Side-chain replacements in a nanobody against a Polyporales beta/gamma crystallin domain protein

The target is a beta/gamma crystallin 'Greek key' domain-containing protein from Polyporales, possibly a single domain of it: MLASFVLAAPTIEEREAQVDGYIYICTDANWSGDCDNYGFINGQCSNFPSTFQNDISSVGPDPGWVCILSVDYNCYSDKGIYTVTWPGYSDLSQDWGNDMFNSVVCISS

The starting binder is a nanobody (VHH): QVQLQESGGGLVQAGGSLRLSCAASGSTSGIIGVGWYRQAPGKEREFVAAILRSGFTMYRDSVKGRFTISRDNAKNTVYLQMNSLKPEDTAVYYCAAIEPLPGRQKYYWGQGTQVTVSS

In silico complex, binder last:
């Protein structure tokens, strides 16, 4: 009885990732440690991968983007936010937010 | 250099509304956004809301749905509409313009306006 093939509605296929821009993130200052060119969607909040949570020390979005980093997850701003534009900051400990950020939202400027 | 002046604070009963204004004068070159911050007695200054040049807005979670930030570019003025005010909203409210610089952000602060919400 192969009518049950119809019961296998297409699973939610892995959606093609939509990426509007990139923010380069590193766990150590001066673009060192573990680094990723982290892709984002314009205006959409995302949480950083666990490797980078509470561990980002350098950060640089692509030109033409204003990115808001949040200490909390889901871009909740109660614990603090930090705005970054190209070329970014090679050492957050020289200002604020080193090893603190967990989420980001970026807006085309 | 940009200079900011807040206005619109006052005393209001819980459940009431206020509209704060942040008028900018001087050069706004390099400013990517304007934010509202607040500081209650004995507490750290905390973020409330921001609006970027793009029009993107962001809010502290506890005010989302009650407060609305907006901008009038012709008047170089940013507004904070505060509805359904609660006693915990009592604070001095500051506006700040944000200028990214190499290696840091620079904030240009207003002098603040008092908001007092009575129960």
């Amino acid at each position: 009885m192969l009518a049950s093939f119809v019961l296998a509605a297409p699973t939610i296929e892995e959606r093609e990732a939509q990426v509007d821009g990139y923010i380069y993130i590193c766990t150590d200052a001066n673009w060192s440690g573990d680094c990723d060119n982290y892709g984002f969607i314009n205006g959409q909040c995302s949480n950083f991968p666990s490797t980078f949570q509470n561990d980002i020390s350098s950060v640089g979005p692509d030109p033409g983007w204003v990115c808001i980093l949040s200490v909390d997850y889901n871009c909740y701003s109660d614990k603090g936010i930090y705005t970054v534009t190209w070329p970014g900051y090679s050492d957050l400990s020289q200002d604020w937010g080193n090893d603190m950020f967990n989420s980001v939202v970026c807006i085309s400027s | 250099q940009v200079q900011l002046q807040e206005s619109g604070g006052g005393l209001v009963q819980a459940g009431g509304s206020l509209r704060l204004s942040c008028a900018a004068s001087g050069s706004t070159s390099g400013i990517i956004g304007v934010g509202w911050y607040r500081q209650a007695p004995g507490k750290e200054r905390e973020f409330v809301a921001a609006i970027l040049r793009s029009g993107f807005t962001m809010y502290r979670d506890s005010v989302k749905g009650r407060f609305t930030i907006s901008r009038d570019n012709a008047k170089n003025t940013v507004y904070l509409q505060m509805n359904s005010l609660k006693p915990e909203d009592t604070a001095v409210y500051y506006c700040a313009a944000i200028e990214p610089l190499p290696g840091r952000q620079k904030y240009y602060w207003g002098q603040g306006t008092q908001v007092t919400v009575s129960s």

The site combines hydrophobic strand residues of the target (Val66, Ile68, Ile81, Val105 and Ile107), a loop from Tyr76 to Asp78, and a more polar area around Tyr82, Thr83, Thr85 and Asp95. The binder's CDR2 and neighbouring framework cover the hydrophobic patch and the loop, while CDR1 and CDR3 meet the polar area.

Every structure and every effect on binding described here comes from a computational model's assessment of the interface, not from measurement. Residues are numbered sequentially along each chain, without an antibody numbering scheme. Each candidate is compared with its parent, the best design up to that point.

Leu52Ile/Phe56His, in CDR2, is predicted to be strongly deleterious. In the parent, Leu52 rests against target Val66 and Ile107, and Phe56 covers target Ile68, Val105 and Ile107. The candidate cannot be placed on the target with confidence. A smaller, more polar histidine probably suits this aliphatic patch poorly, and isoleucine branches differently from leucine, but the two effects cannot be separated.

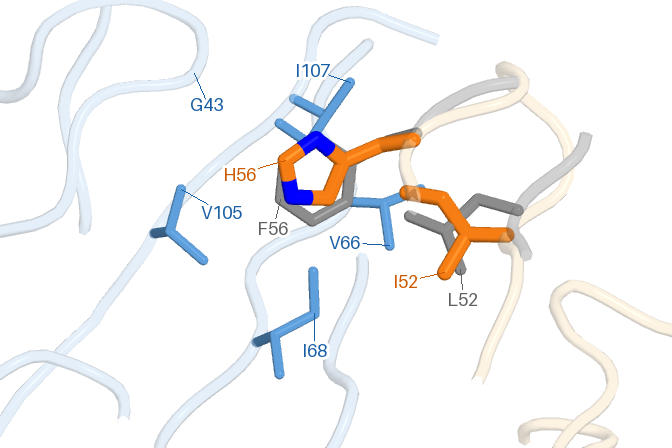
Leu52Ile/Phe56His near target Val66, Ile68, Val105 and Ile107, with old side chains in gray, new ones in orange and target residues in blue. In every panel, a dashed line is a polar contact in that particular model; the text follows the consensus of the predictions, so the two can differ.

With Pro100Phe, in CDR3, predicted affinity decreases sharply. The parent's proline only grazes target Thr85 and Tyr89, yet the model finds no reliable arrangement for the candidate. Such light contact hardly explains the loss, so proline may matter because its ring restrains the backbone of the loop.

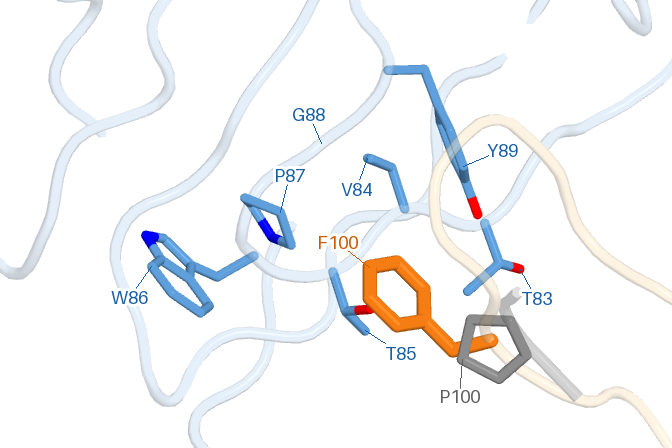
Pro100Phe laid onto the parent's pose, beside the target stretch from Thr83 to Tyr89.

Ile32Arg, in CDR1, greatly reduces predicted binding. Isoleucine lies against target Thr83 and Thr85, whose methyl groups can accommodate a nonpolar neighbour. With arginine the docking is uncertain, which suggests that a long, charged side chain is a poor substitute in this contact.

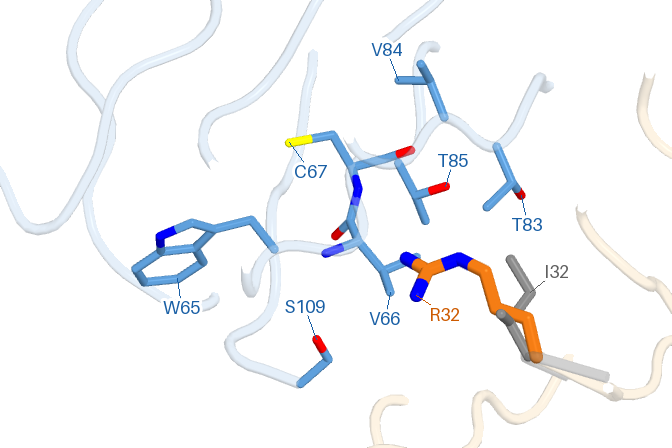
Ile32Arg superimposed on the parent's pose, with target Trp65, Val66, Thr83 and Thr85 among the residues drawn.

Pro100Met is predicted to be highly deleterious. Methionine is flexible and might adapt to the surface near target Thr85 and Tyr89 more easily than phenylalanine, but it too yields no trustworthy complex. Both replacements remove proline's backbone constraint, which makes that a plausible common cause, although both also add bulk.

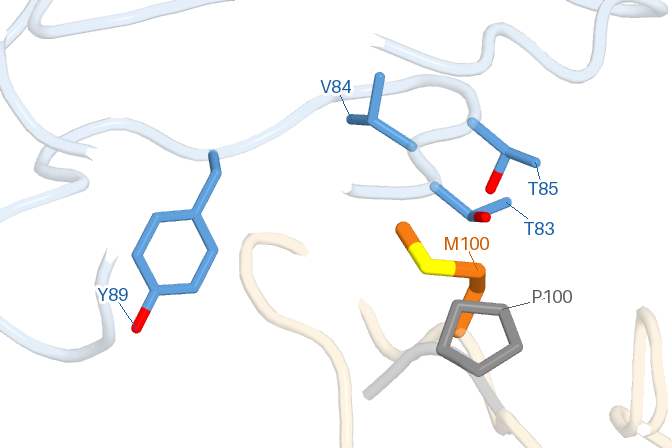
Pro100Met beside target Thr83, Val84, Thr85 and Tyr89.

For Ile32Ala, predicted affinity decreases steeply. Alanine keeps the position nonpolar but lacks most of the carbon that isoleucine sets against target Thr83 and Thr85, and the binder's placement becomes unreliable. A lone methyl group appears too small to maintain the packing.

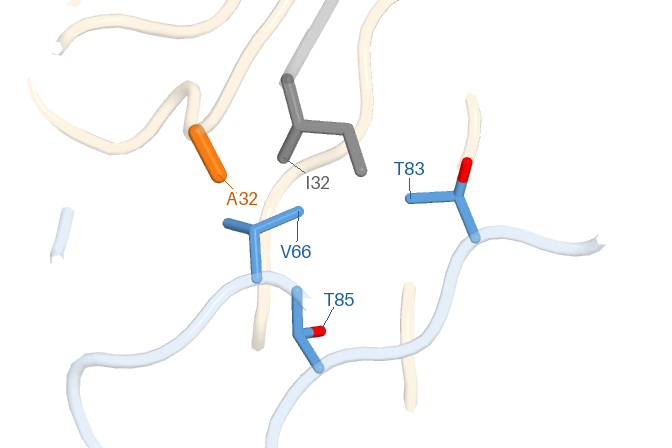
Ile32Ala with target Val66, Thr83 and Thr85.

Predicted binding is much reduced by Gln105Arg, in CDR3. The parent's glutamine lies along target Tyr82 and Thr83 and hydrogen bonds to the Thr83 backbone, while its own backbone bonds to target Asp95. No dependable binding mode emerges with arginine, despite the nearby acid. Its side chain is longer and cannot accept a hydrogen bond, so it probably fails to reproduce the fit of the amide.

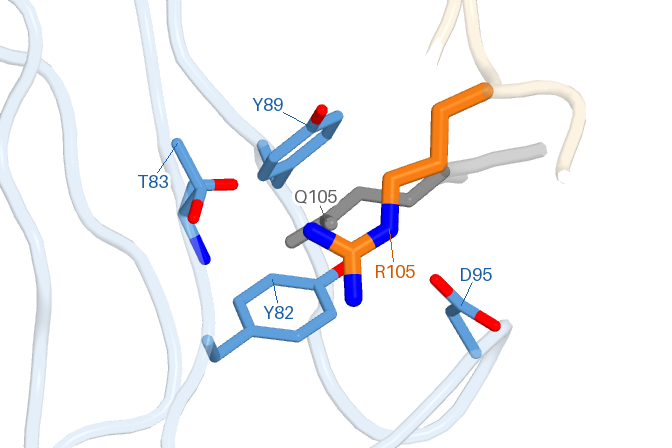
Gln105Arg overlaid on the parent's pose, with target Tyr82, Thr83, Tyr89 and Asp95.

Ile32Gly brings a large decrease in predicted affinity. No side chain remains to meet target Thr83 and Thr85, and the model does not settle on a complex. As with alanine, lost packing is a likely reason, and glycine may also loosen CDR1.

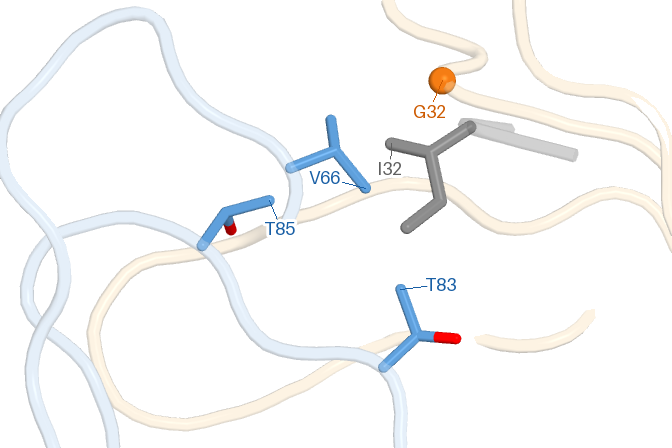
Ile32Gly near target Val66, Thr83 and Thr85.

Ile32Lys is predicted to be severely deleterious. Lysine offers several methylene groups in place of the isoleucine that meets target Thr83 and Thr85, but it gives no convincing placement. Together with arginine, it suggests that hydrocarbon length is not enough when the chain is unbranched and ends in a charge. The starting design is still the parent.

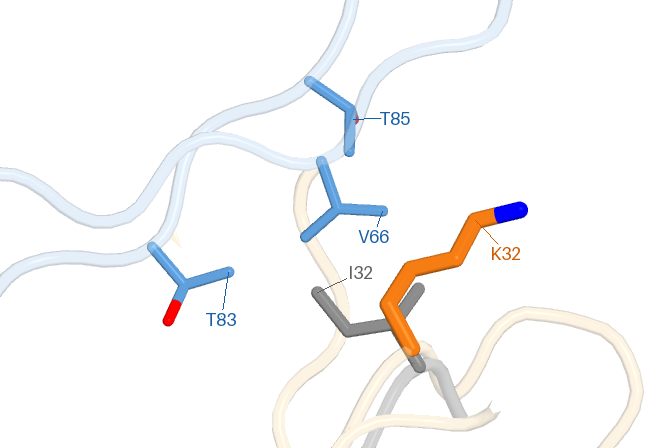
Ile32Lys alongside target Val66, Thr83 and Thr85.

With Gly103Asp, in CDR3, predicted affinity increases. Glycine makes only glancing contact with target Tyr89 and Asp95, whereas aspartate hydrogen bonds to both the backbone and the side chain of target Ser90. A short carboxylate is well suited to accepting bonds from an amide and a hydroxyl, and this probably accounts for the gain. This candidate becomes the parent.

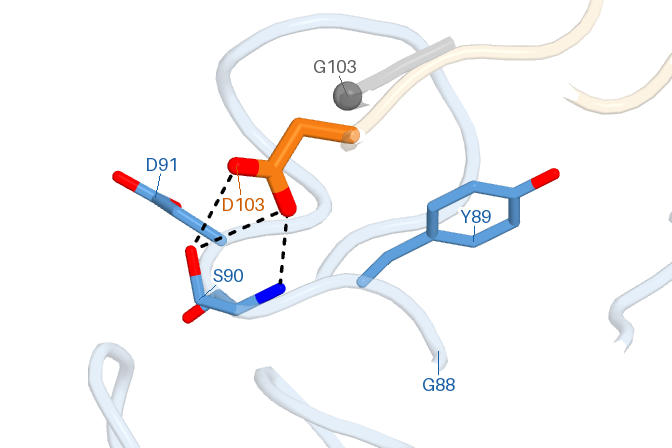
Gly103Asp beside target Gly88, Tyr89, Ser90 and Asp91.

Asp103Tyr reduces predicted binding. The hydrogen bonds to target Ser90 disappear, and tyrosine merely brushes target Tyr89 and Asp95, much as glycine does. The ring apparently finds no packing to make up for the lost polar contacts, and Asp103 is kept.

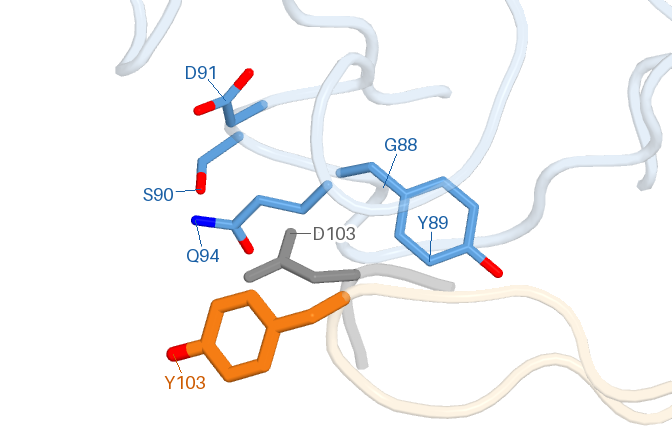
Asp103Tyr with target Tyr89, Ser90, Asp91 and Gln94.

The paired replacement Ile32Val/Met58Ile is predicted to be beneficial. Binder residue 32 shifts its contact from target Thr83 and Thr85 to Val66, which binder Leu52 no longer touches. In CDR2, Met58 reaches target Ile68, Cys75 and Ile81, while the shorter Ile58 keeps only Ile68. The gain may therefore reflect a better fit more than a broader contact, though this comparison alone cannot assign it to either replacement. Both are carried forward.

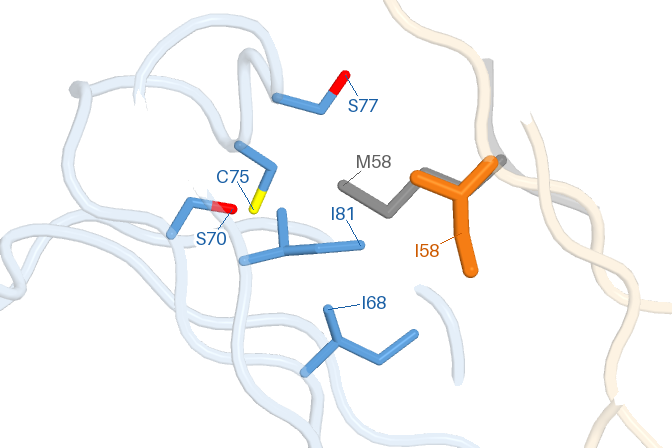
Met58Ile among target Ile68, Ser70, Cys75, Ser77 and Ile81.

Val32Ile, which restores the starting residue while keeping Ile58, greatly reduces predicted binding. The side chain leaves target Val66 for Thr85, and binder Leu52 returns to Val66. In CDR3, Gln105 loses a backbone hydrogen bond to target Tyr82, while Arg104 gains one to target Tyr89. This isolates valine as important, at least alongside Ile58, and it stays. One extra carbon seems enough to change how the neighbouring loops sit.

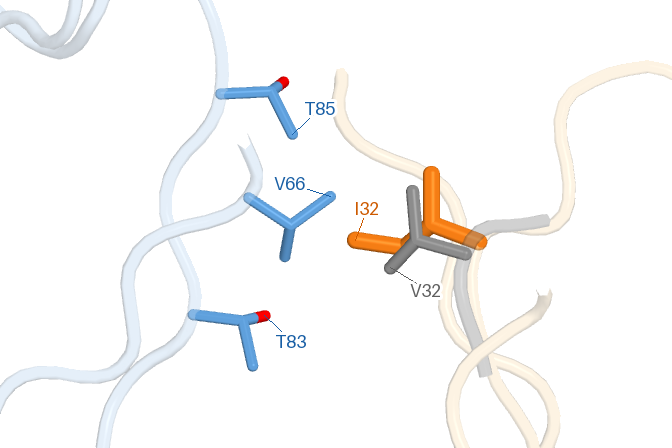
Val32Ile next to target Val66, Thr83 and Thr85.

Predicted binding is improved by Leu101Gly, in CDR3. Leucine and glycine both have only marginal contact with target Tyr89, so direct packing does not explain the result. Nearby, binder Arg104 gains a hydrogen bond to the backbone of target Gln94, and binder Gln105 loses its backbone bond to target Asp95. Glycine may let the loop adopt a more favorable shape. The candidate is the new parent.

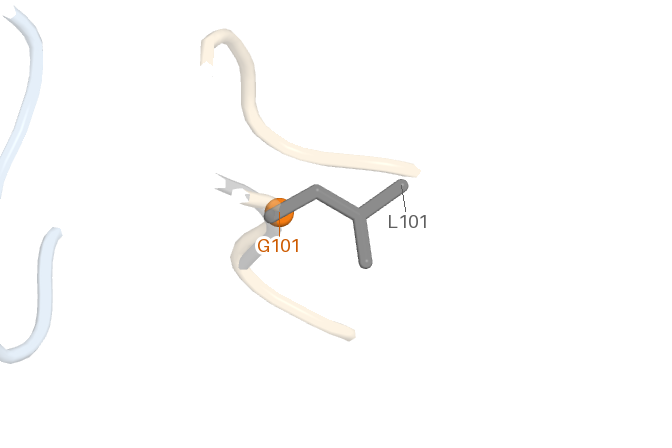
Leu101Gly, with no target residue close enough to be drawn.

Phe56Val/Pro100Leu causes a large decrease in predicted affinity. In this parent, Phe56 still spans target Ile68, Val105 and Ile107, and Pro100 now sits against target Thr83, Val84 and Thr85. The candidate has no well-defined position on the target. Valine probably covers too little of the hydrophobic patch, and leucine removes the proline constraint, but either or both could be responsible.

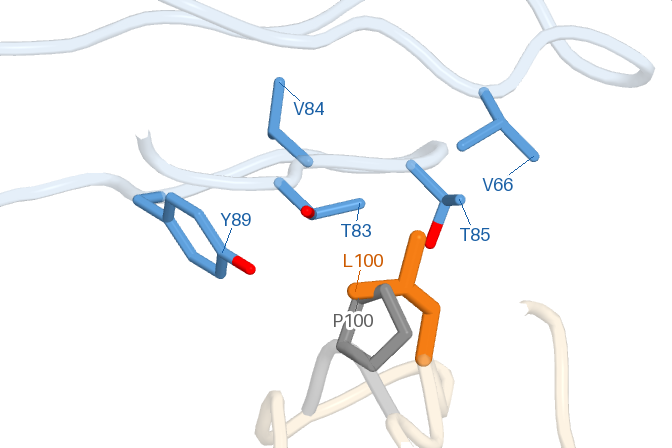
Pro100Leu laid onto the parent's pose, with target Val66, Thr83, Val84, Thr85 and Tyr89.

Arg104Leu, in CDR3, is predicted to be strongly deleterious. Arginine hydrogen bonds to the backbone of target Gln94, a helical residue, and rests against target Asp95. With leucine the modelled complex is too uncertain to interpret. Its side chain can neither donate that bond nor complement an acidic neighbour, which is a likely reason for the loss.

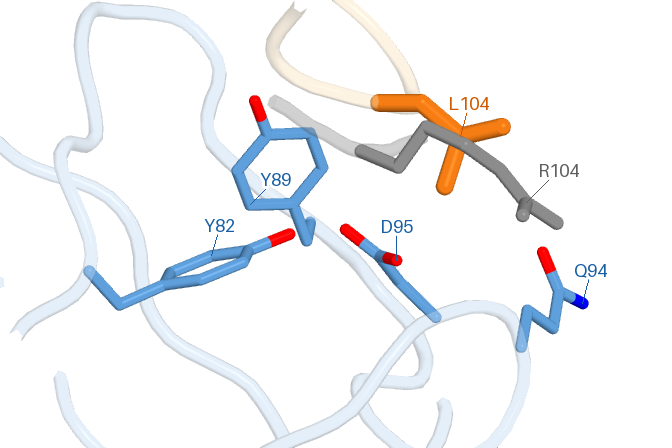
Arg104Leu near target Tyr82, Tyr89, Gln94 and Asp95.

With Phe56Trp, predicted binding is reduced. Tryptophan keeps target Ile107 and reaches Gly43, but gives up Ile68 and Val105. Across the interface, binder Pro100 loses its contact with target Thr83, while the backbones of binder Gly101 and Gln105 gain hydrogen bonds to target Tyr89 and Asp95, respectively. The larger ring seems to fit the hydrophobic patch less well, and the added bonds apparently do not compensate. Phe56 is retained.

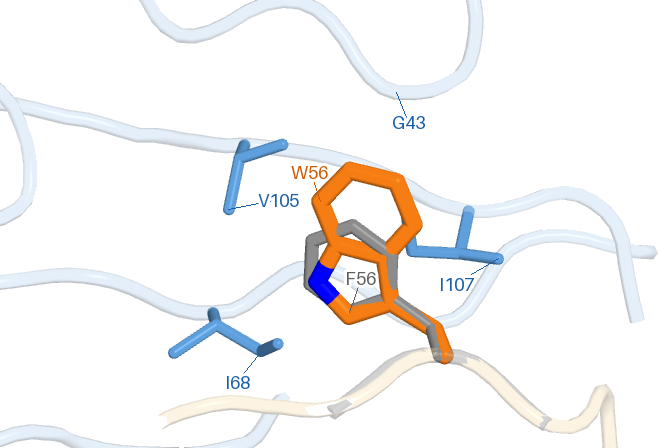
Phe56Trp with target Gly43, Ile68, Val105 and Ile107.

The highest-ranked design carries Ile32Val/Met58Ile/Leu101Gly/Gly103Asp. Its predicted binding is greatly improved over the start, and its interface is modelled with confidence.

Its sequence is: QVQLQESGGGLVQAGGSLRLSCAASGSTSGIVGVGWYRQAPGKEREFVAAILRSGFTIYRDSVKGRFTISRDNAKNTVYLQMNSLKPEDTAVYYCAAIEPGPDRQKYYWGQGTQVTVSS

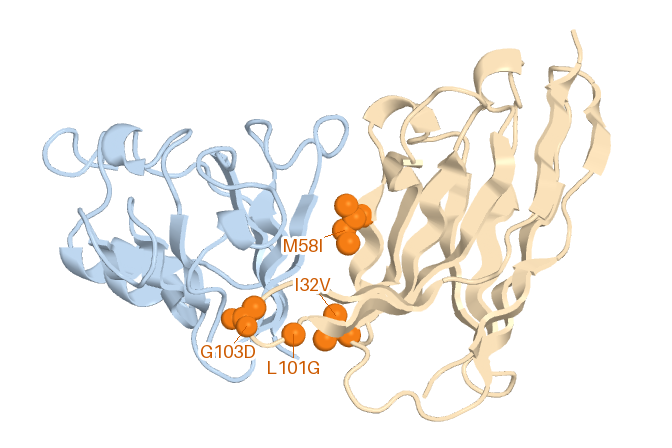
The whole final complex, with the target in pale blue, the binder in pale orange and the side chains that differ from the start as orange spheres.

On the target's hydrophobic strands, the predictions favor closely sized nonpolar side chains. Binder position 32 does best with valine against target Val66. Isoleucine is less favorable, and glycine, alanine, lysine and arginine rank far below isoleucine. Position 56 favors phenylalanine over tryptophan for covering target Ile68, Val105 and Ile107, while histidine and valine appear only in unfavorable pairs. Binder Leu52 and Ile58 complete this patch, though neither is varied alone.

In CDR3, the predictions favor proline at 100 against target Thr83 to Thr85, glycine at 101, arginine at 104 beside target Gln94 and Asp95, and glutamine at 105, which hydrogen bonds with target Tyr82, Thr83 and Tyr89. Aspartate is preferred to glycine or tyrosine at 103, although its bonds to target Ser90 are not among the final model's main contacts. Large hydrophobic residues at 100, leucine at 104 and arginine at 105 are best avoided.

The target loop from Tyr76 to Asp78 is held by binder Phe47 and by Tyr59, Arg60 and Asp61, through packing, backbone hydrogen bonds and a salt bridge from Arg60 to target Asp78. Binder Asp61 also places a like charge close to Asp78. These binder positions are unchanged in every candidate, so their side-chain preferences remain untested.